Student: The target is an EfeO-type cupredoxin-like domain-containing protein from an unclassified Bdellovibrio.

Target sequence: MKKIFIALVAILNLQIAYAKDKPQTISLSVTENGFEPSEIKVKPGTHVILKVTRKTDQTCATEIQIKEKKIKQKLDKDKVATVDIGTLQKGDIRFACGMDMISGHIIAE

Starting antibody Fv, heavy (HC) and light (LC) chains: VH: QVQLKESGPGLVAPSQSLSITCTVSGFSLTRYSVHWVRQPPGKGLEWLGVITAGGNTNYNSALMSRLSINRDNSKSQVFLKLNSLQTDDTAIYYCARDPGPNTPGFGYWGQGTLVTVSA VL: DIQMTQSPASLSASVGETVTITCRASENISNMLAWYQHKQGKSPQLLVYNAKNLAEGVPSRFSGSGSGTQFSLKINSLQPEDFGSYYCQHYMKYPFTFGGGTKLEIK

In silico complex, binder last:
Amino acid sequence: MKKIFIALVAILNLQIAYAKDKPQTISLSVTENGFEPSEIKVKPGTHVILKVTRKTDQTCATEIQIKEKKIKQKLDKDKVATVDIGTLQKGDIRFACGMDMISGHIIAE
Amino acid sequence: QVQLKESGPGLVAPSQSLSITCTVSGFSLTRYSVHWVRQPPGKGLEWLGVITAGGNTNYNSALMSRLSINRDNSKSQVFLKLNSLQTDDTAIYYCARDPGPNTPGFGYWGQGTLVTVSA
Amino acid sequence: DIQMTQSPASLSASVGETVTITCRASENISNMLAWYQHKQGKSPQLLVYNAKNLAEGVPSRFSGSGSGTQFSLKINSLQPEDFGSYYCQHYMKYPFTFGGGTKLEIK
């Protein structure tokens, strides 16, 4: 009785922890056409991690910035950059190249 | 529909300051950068500066000591100020924006406003 | 600052001809180059971005080429409405300098 109850509580706590902390990983490419995708939709309360790969030298996006999160990160060609956005509230989060010439959006709704 | 429109003083005396307003519609200044460009009579286009979507500014190196760009997001207005005017500051002044996400360059332009600097 | 050297400064051609305008950057700007058309009394119009991509609504007789430091704008089958001035501009880093321009006159 007590051993089964302790095991059920432990399993439940692990499942709750994984559900609360599991981030949604979203792949983002930089090509000659800019950010792909340029629009990302998630539900409010989602913890978002971007995996960003610059696939070309023919872009102004050698750097990604997200002003609302104070993120500015270099994008080395053909290397995955991990950008932790955190948990998003309802709204629109803009990401842009370092020169603020091209951009995309993460929409939580 | 995206629109930009410049409004300026027309005629200004040397040594005074120039103020030009770019009024925008169809987009938010917090989501797009606005650039300023001028063309003196008989000369080419000259990039003056930018206010980015994030509110940062950058200026033409030759003019940066006399030039400032500010904005009022709630009024959808961007302001260009150029101090210590000289006659060679006579030009048509434009504000401009990129076409949209992933499309750099200046795809939207105001109609331009002529400013003449003359005694 | 990156300097943009544009040539020729002026050019005369007849309707139906093909013309080419060149632009040289003082340092590598990758593909970060735009071309504009500017007619007297009108606002500039974006023709090409990222060196090769036609802007929306631009006729297919316009084409851009190049990368690095050497770029060209080609106008096939020149039309009467194509006369005016043409400018290249880089956006590799601030300041976003323009080339000196090319005045295209129709004979």
């Amino acid at each position: 009785m007590k051993k089964i109850f302790i095991a059920l509580v432990a399993i439940l706590n692990l499942q709750i922890a994984y559900a609360k902390d599991k981030p949604q990983t979203i792949s983002l490419s930089v090509t000659e056409n800019g950010f792909e995708p340029s629009e990302i939709k998630v539900k409010p309360g989602t913890h978002v991690i971007l995996k960003v790969t610059r696939k070309t030298d023919q872009t102004c996006a050698t750097e990604i910035q997200i002003k609302e999160k104070k993120i500015k990160q270099k994008l080395d060609k053909d290397k995955v950059a991990t950008v932790d956005i955190g948990t998003l509230q309802k709204g629109d989060i803009r990401f842009a190249c370092g020169m603020d010439m091209i951009s995309g959006h993460i929409i939580a709704e | 529909q995206v629109q930009l429109k410049e409004s300026g003083p027309g005629l200004v005396a040397p040594s005074q300051s120039l103020s030009i307003t770019c009024t925008v519609s169809g987009f938010s200044l917090t989501r797009y950068s606005v650039h300023w460009v001028r063309q003196p009579p008989g000369k080419g286009l000259e990039w003056l500066g930018v206010i980015t979507a994030g509110g940062n500014t950058n200026y033409n190196s030759a003019l940066m000591s006399r030039l400032s760009i500010n904005r009022d997001n709630s009024k959808s207005q961007v302001f260009l100020k150029l101090n210590s005017l000289q006659t060679d500051d006579t030009a048509i002044y434009y504000c401009a924006r990129d076409p949209g996400p992933n499309t750099p360059g200046f795809g939207y332009w105001g109609q331009g406003t002529l400013v003449t600097v003359s005694a | 600052d990156i300097q943009m050297t544009q040539s020729p400064a002026s050019l005369s051609a007849s309707v139906g001809e093909t013309v080419t305008i060149t632009c040289r950057a003082s340092e590598n700007i990758s593909n970060m180059l735009a071309w504009y058309q500017h007619k007297q009394g009108k606002s500039p119009q974006l023709l090409v971005y990222n060196a090769k991509n036609l802007a929306e609504g631009v006729p297919s007789r316009f084409s851009g080429s190049g990368s690095g430091t050497q770029f060209s704008l080609k106008i096939n089958s020149l039309q009467p409405e194509d006369f005016g001035s043409y400018y290249c501009q880089h956006y590799m880093k601030y300041p976003f300098t323009f080339g000196g321009g090319t005045k295209l006159e129709i004979k």

Tutor: All structures and outcomes here are computed predictions, judged at the binding interface, rather than measurements.

Student: Numbering each chain sequentially, the first candidate is HC N56T, in CDR-H2. What does it do?

Tutor: HC Asn56 only grazes target Lys67. The replacement is expected to help, and this becomes the working design. Threonine hydrogen-bonds to Lys67, its hydroxyl probably being better placed than the amide. HC Pro101 also gains a backbone hydrogen bond with target Ser103.

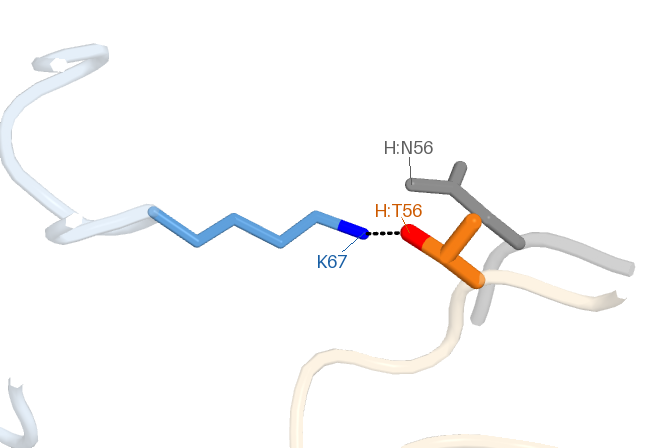
HC N56T near Lys67, with the old side chain gray, the new one orange and target residues blue. Only one of the repeated predictions is pictured each time, with dashes for its possible hydrogen bonds; the text goes by what most predictions agree on, which may be fewer bonds.

Student: What about HC P101I, in CDR-H3?

Tutor: This is the proline whose backbone pairs with target Ser103. The candidate is inferior by the score, so proline stays. No reliable pose emerges; in this setting, the rigid ring may help shape the loop.

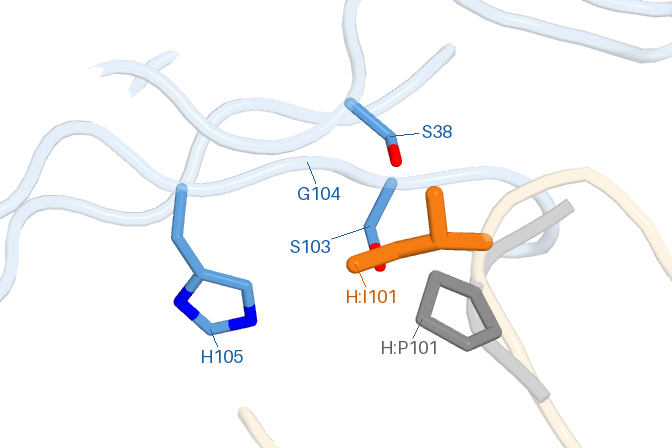
HC P101I near target Ser103, Gly104 and His105.

Student: And HC T56L + LC Y94H?

Tutor: HC Thr56 bonds to target Lys67, while LC Tyr94, in CDR-L3, lies against target Met99 and hydrogen-bonds to its backbone. The pair is predicted to be very harmful and is dropped. The model cannot place the antibody confidently. Leucine lacks a hydroxyl and histidine offers less nonpolar surface, so either could be responsible.

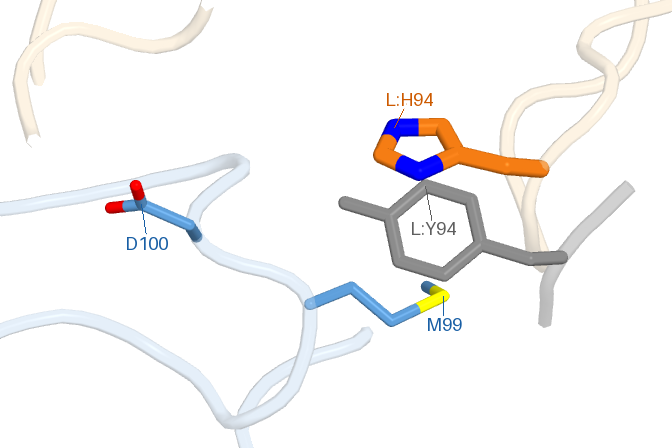
LC Y94H near target Met99 and Asp100.

Student: How does HC P104L fare?

Tutor: HC Pro104, in CDR-H3, rests on target Met101. The candidate is far more likely to bind, by the model, and becomes the working design. Leucine reaches both Met101 and Ile102, plausibly filling out a hydrophobic patch. HC Ser33 and His35 now meet Met101 too, and HC Thr56 bonds to target Asp100, although contacts with target Arg94 and between LC Tyr91 and Met101 are lost.

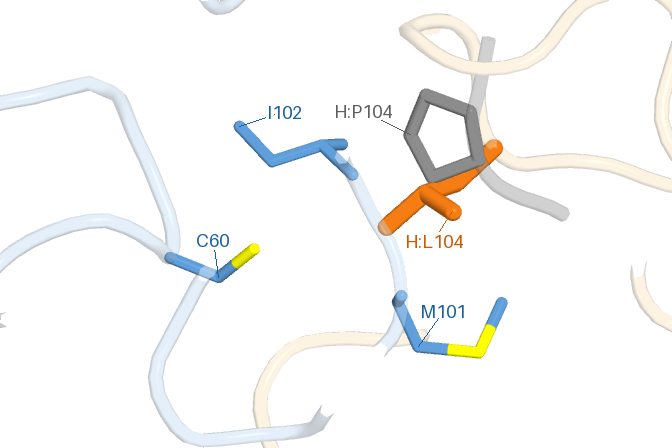
HC P104L near target Met101 and Ile102.

Student: What happens with HC N102G, in the same loop?

Tutor: HC Asn102 sits against target Gly34 and hydrogen-bonds to the backbone of target Phe35. The replacement is expected to hurt badly, so asparagine remains. Glycine merely brushes target Ile102. The backbone bond to target Ser103 disappears, as does LC Met32's packing on target Thr59 and Cys60, suggesting that the amide anchors more than its own corner.

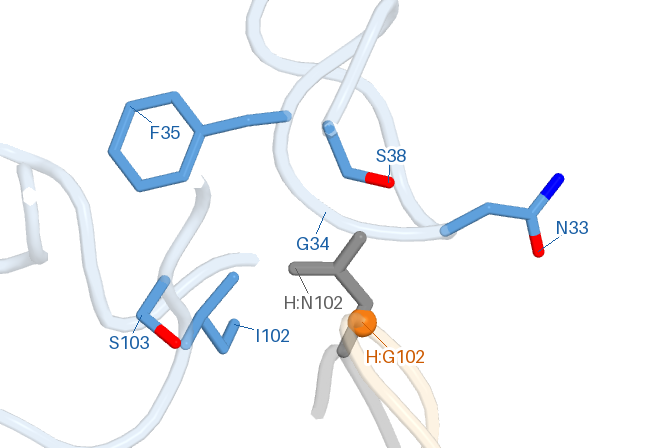
HC N102G near target Gly34, Phe35 and Ile102.

Student: What of HC G54I, in CDR-H2?

Tutor: The backbone of HC Gly54 hydrogen-bonds to target Lys67. This candidate is far inferior by the score and is set aside. Isoleucine keeps that bond, adds one to target Asp100 and packs against both residues. However, HC Thr56 loses Lys67, and HC Ser33 and His35 lose target Met101. A side chain here may shift the loop, so local gains can mislead.

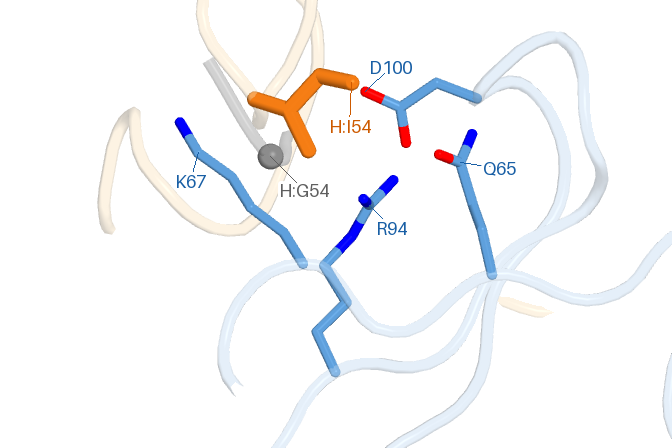
HC G54I near target Lys67, Arg94 and Asp100.

Student: Next is HC G54L + HC T56V + LC N31S + LC Y94R.

Tutor: HC Gly54 and Thr56 bond to target Lys67, and Thr56 also to Asp100. LC Asn31 leans on target Gln58, and LC Tyr94 covers target Met99 and Met101. The result is much less likely to bind, by the model, and is discarded. Its pose is uncertain. Crowding at HC 54, the missing threonine hydroxyl or a charge beside the methionines could each contribute.

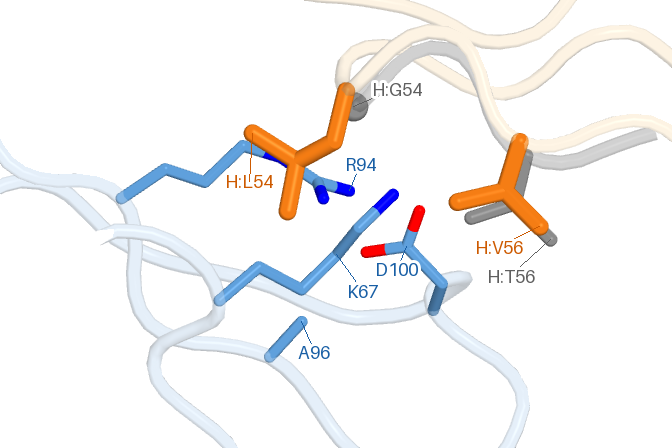
HC G54L + HC T56V laid onto the working design's pose, near target Lys67 and Asp100.

Student: And HC T52S + LC S30T + LC M32W + LC Y94D?

Tutor: HC Thr52 hydrogen-bonds to target Asp100. In CDR-L1, Ser30 skims target Asp57 and Gln58, and Met32 packs against target Thr59 and Cys60; LC Tyr94 covers the target methionines. The set is predicted to be very harmful, leaving the working design unchanged. No dependable pose results. Bulky tryptophan, or aspartate against nonpolar side chains, might be the cause, but neither is isolated.

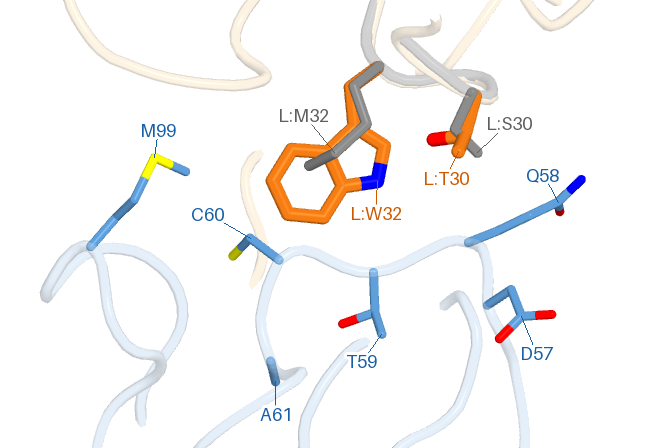
LC M32W + LC S30T laid onto the working design's pose, near target Asp57, Gln58, Thr59 and Cys60.

Student: What about HC R31Y + HC S33N + HC P101I + LC N31I?

Tutor: In CDR-H1, Arg31 forms a salt bridge with target Asp92 and rests on target His105, while Ser33 touches target Met101. HC Pro101 pairs with target Ser103, and LC Asn31 meets target Gln58. The combination is superior by the score, and all four are carried forward.

HC Tyr31 hydrogen-bonds to Asp92 and keeps His105, HC Asn33 adds a bond to Met101's backbone, and LC Ile31 stays on Gln58. HC Ile101 makes only glancing contact, with HC Gly100 taking over the Ser103 bond. The new bonds may explain the gain, but no replacement earns individual credit. P101I was unfavorable alone, so it is either offset here or sensitive to context.

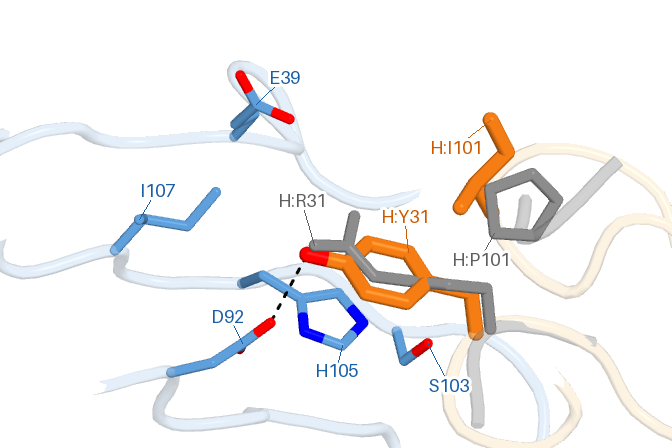
HC R31Y + HC P101I near target Asp92, Ser103 and His105.

Student: What does HC Y31W do there?

Tutor: HC Tyr31 bonds to target Asp92 and lies on His105. The replacement is predicted to be harmless but no improvement, so tyrosine stays. Tryptophan keeps both contacts and reaches target Glu39 and Ile107, while HC Asn33 loses its packing on target Met101. Either ring seems adequate, since both can donate a hydrogen bond.

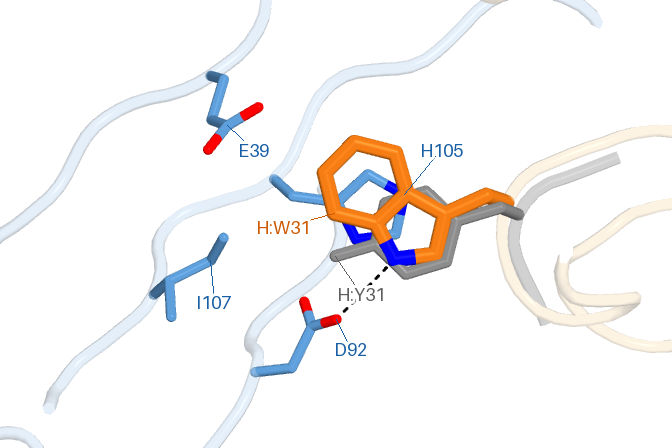
HC Y31W near target Glu39, Asp92, His105 and Ile107.

Student: How about HC T52F + HC G54E?

Tutor: HC Thr52 bonds to target Asp100, and HC Gly54 to target Lys67. The pair is expected to hurt greatly and is not kept. The model finds no convincing pose. Phenylalanine puts bulk where a hydroxyl was, and glutamate may crowd the loop or repel Asp100; their effects cannot be separated.

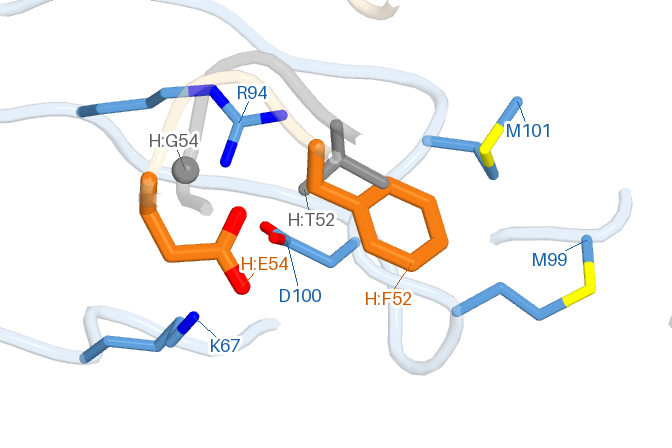
HC T52F + HC G54E laid onto the working design's pose, near target Lys67 and Asp100.

Student: And LC S30K?

Tutor: LC Ser30 hardly reaches target Asp57 and Gln58. With lysine, the antibody is more likely to bind, by the model, giving a new working design. The longer side chain lies along Gln58 and hydrogen-bonds to the backbone of target Asp57 and Thr59, apparently spanning a gap that serine cannot.

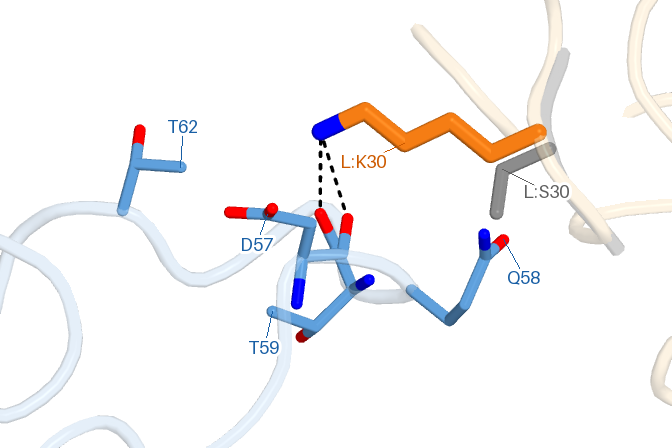
LC S30K near target Asp57, Gln58 and Thr59.

Student: What comes of LC Y91L + LC Y94F?

Tutor: LC Tyr91 just brushes target Cys60 and Met99. LC Tyr94 packs on target Met99 and Met101 and bonds to Met99's backbone. The pair is predicted to be helpful, and both are adopted. Leucine remains marginal, and phenylalanine keeps the packing without the bond. HC Gly54 picks up its bond to target Lys67 again, while HC Asn102 loses touch with target Asn33. These contacts do not clearly explain the gain.

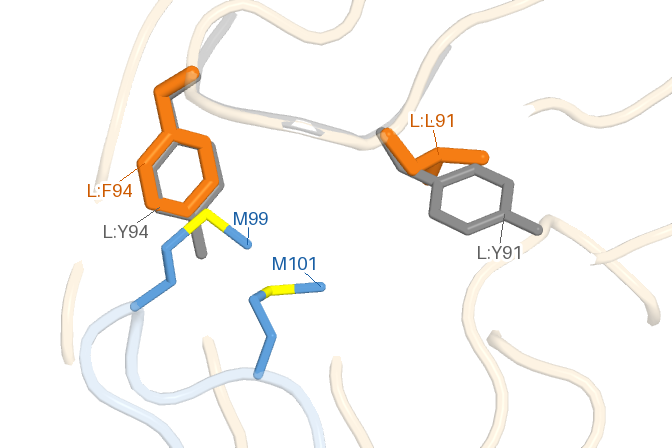
LC Y94F + LC Y91L near target Met99 and Met101.

Student: Next comes HC T52N + HC G54T + LC I31L + LC F96P.

Tutor: HC Thr52 and Gly54 bond to target Asp100 and Lys67, respectively. LC Ile31 contacts target Glu32 and Gln58, and LC Phe96 packs against both target methionines. The candidate is far inferior by the score and goes no further.

HC Asn52 still bonds to Asp100 and LC Leu31 still packs, but the backbone bonds from HC 54 and LC 31 vanish, and LC Pro96 makes no lasting contact. HC Asn33 also loses target Met101. Removing the aromatic ring and replacing the glycine are plausible causes, neither isolated here.

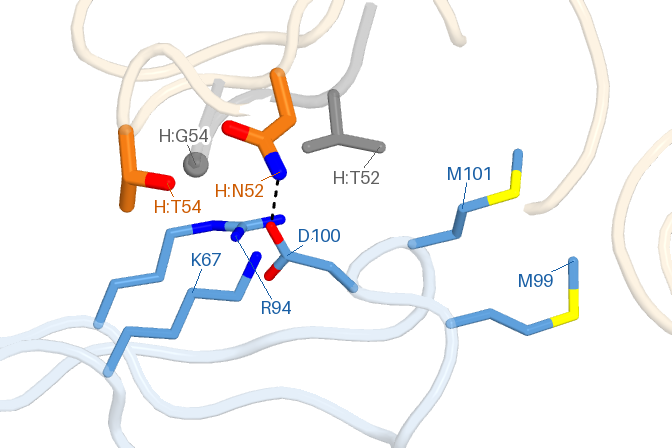
HC T52N + HC G54T near target Lys67 and Asp100.

Student: What about HC T52S alone?

Tutor: HC Thr52 both packs against and bonds to target Asp100. Serine is about level by the score, so threonine is retained. Both interactions survive, and HC Val50 gains contact with target Met101. A small hydroxyl side chain seems sufficient, which suggests that the earlier set containing T52S suffered from its other replacements.

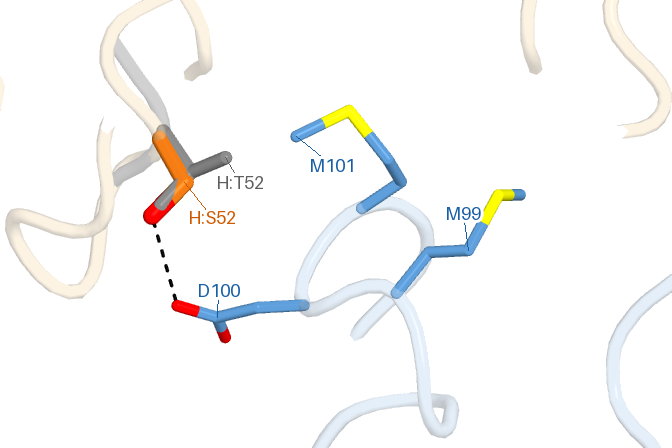
HC T52S near target Asp100.

Student: And the reversion LC F94Y?

Tutor: LC Phe94 covers target Met99 and Met101. The replacement is expected neither to help nor to hurt, and phenylalanine stays. Tyrosine restores the bond to Met99's backbone, so the ring probably matters more than the hydroxyl. This also hints that Y91L supplied the pair's earlier gain.

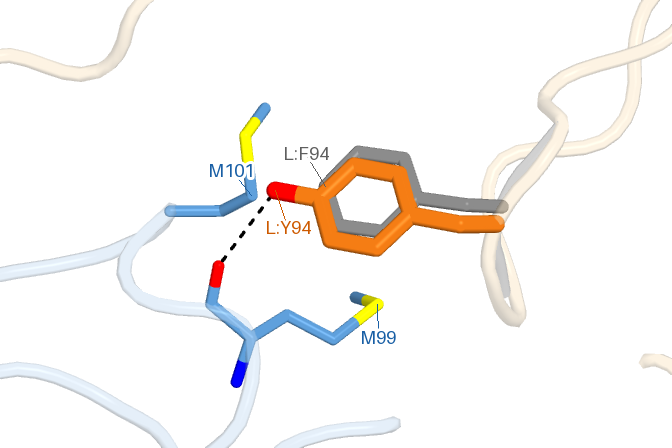
LC F94Y near target Met99 and Met101.

Student: How does LC M32I fare?

Tutor: LC Met32 lies against target Thr59 and Cys60. The candidate is about as likely to bind, by the model, so methionine remains. Isoleucine keeps Thr59 but loses Cys60, a contact that therefore appears dispensable.

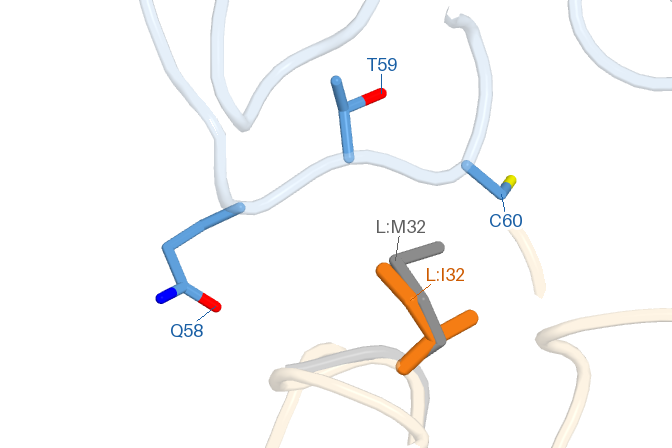
LC M32I near target Thr59 and Cys60.

Student: What about HC V50L + HC L104I + LC K93M + LC F96Y?

Tutor: HC Val50 and LC Lys93 only graze target Met101 and Met99, respectively. HC Leu104 packs on target Met101 and Ile102, and LC Phe96 on both methionines. The set is predicted to be very harmful and is rejected. HC Leu50 reaches Met101 and LC Met93 stays peripheral, but HC Ile104 has no stable contact and LC Tyr96 loses Met99. The hydrophobic patch may demand particular shapes, though no single replacement can be blamed.

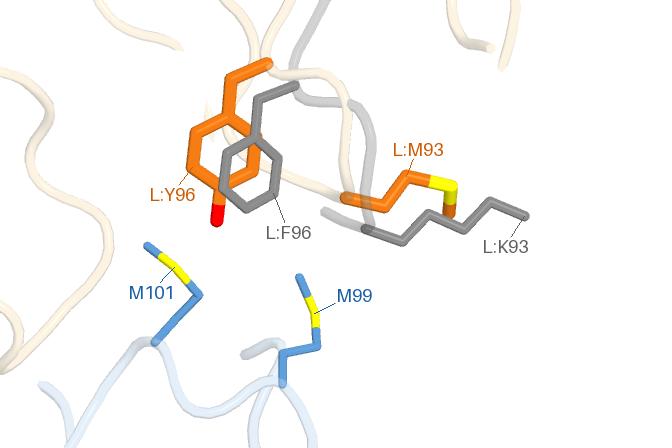
LC F96Y + LC K93M near target Met99 and Met101.

Student: Which design is best overall?

Tutor: The one carrying HC R31Y + S33N + N56T + P101I + P104L and LC S30K + N31I + Y91L + Y94F. It is far superior to the start by the score, and its predicted interface is confident.

Final sequences: VH: QVQLKESGPGLVAPSQSLSITCTVSGFSLTYYNVHWVRQPPGKGLEWLGVITAGGTTNYNSALMSRLSINRDNSKSQVFLKLNSLQTDDTAIYYCARDPGINTLGFGYWGQGTLVTVSA VL: DIQMTQSPASLSASVGETVTITCRASENIKIMLAWYQHKQGKSPQLLVYNAKNLAEGVPSRFSGSGSGTQFSLKINSLQPEDFGSYYCQHLMKFPFTFGGGTKLEIK

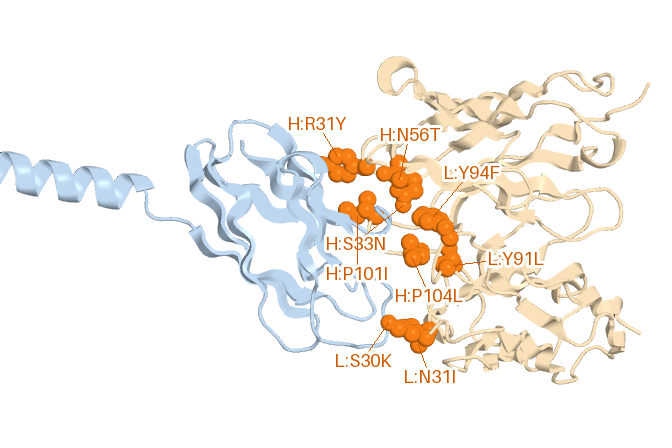
The final complex, with the target pale blue, the binder pale orange and side chains that differ from the start as orange spheres.

Student: So what does this target want from a binder?

Tutor: The predictions favor hydrophobic cover for target Met99, Met101 and Ile102: leucine at HC 104, phenylalanine or tyrosine at LC 94, and phenylalanine at LC 96.

Around that patch, they favor well-placed hydrogen bonds. Threonine or serine at HC 52 and threonine at HC 56 serve target Asp100 and Lys67. Asparagines at HC 33 and HC 102 reach the backbone of target Met101 and Phe35. Tyrosine or tryptophan at HC 31 suits target Asp92 and His105, and lysine at LC 30 reaches the target's Asp57 to Thr59 loop.

They argue against replacing HC Gly54 or removing the side chain of HC Asn102. Less certainly, since the evidence comes from combinations, they disfavor charge at LC 94, bulk at HC 52 or LC 32, and losing the hydroxyl at HC 56.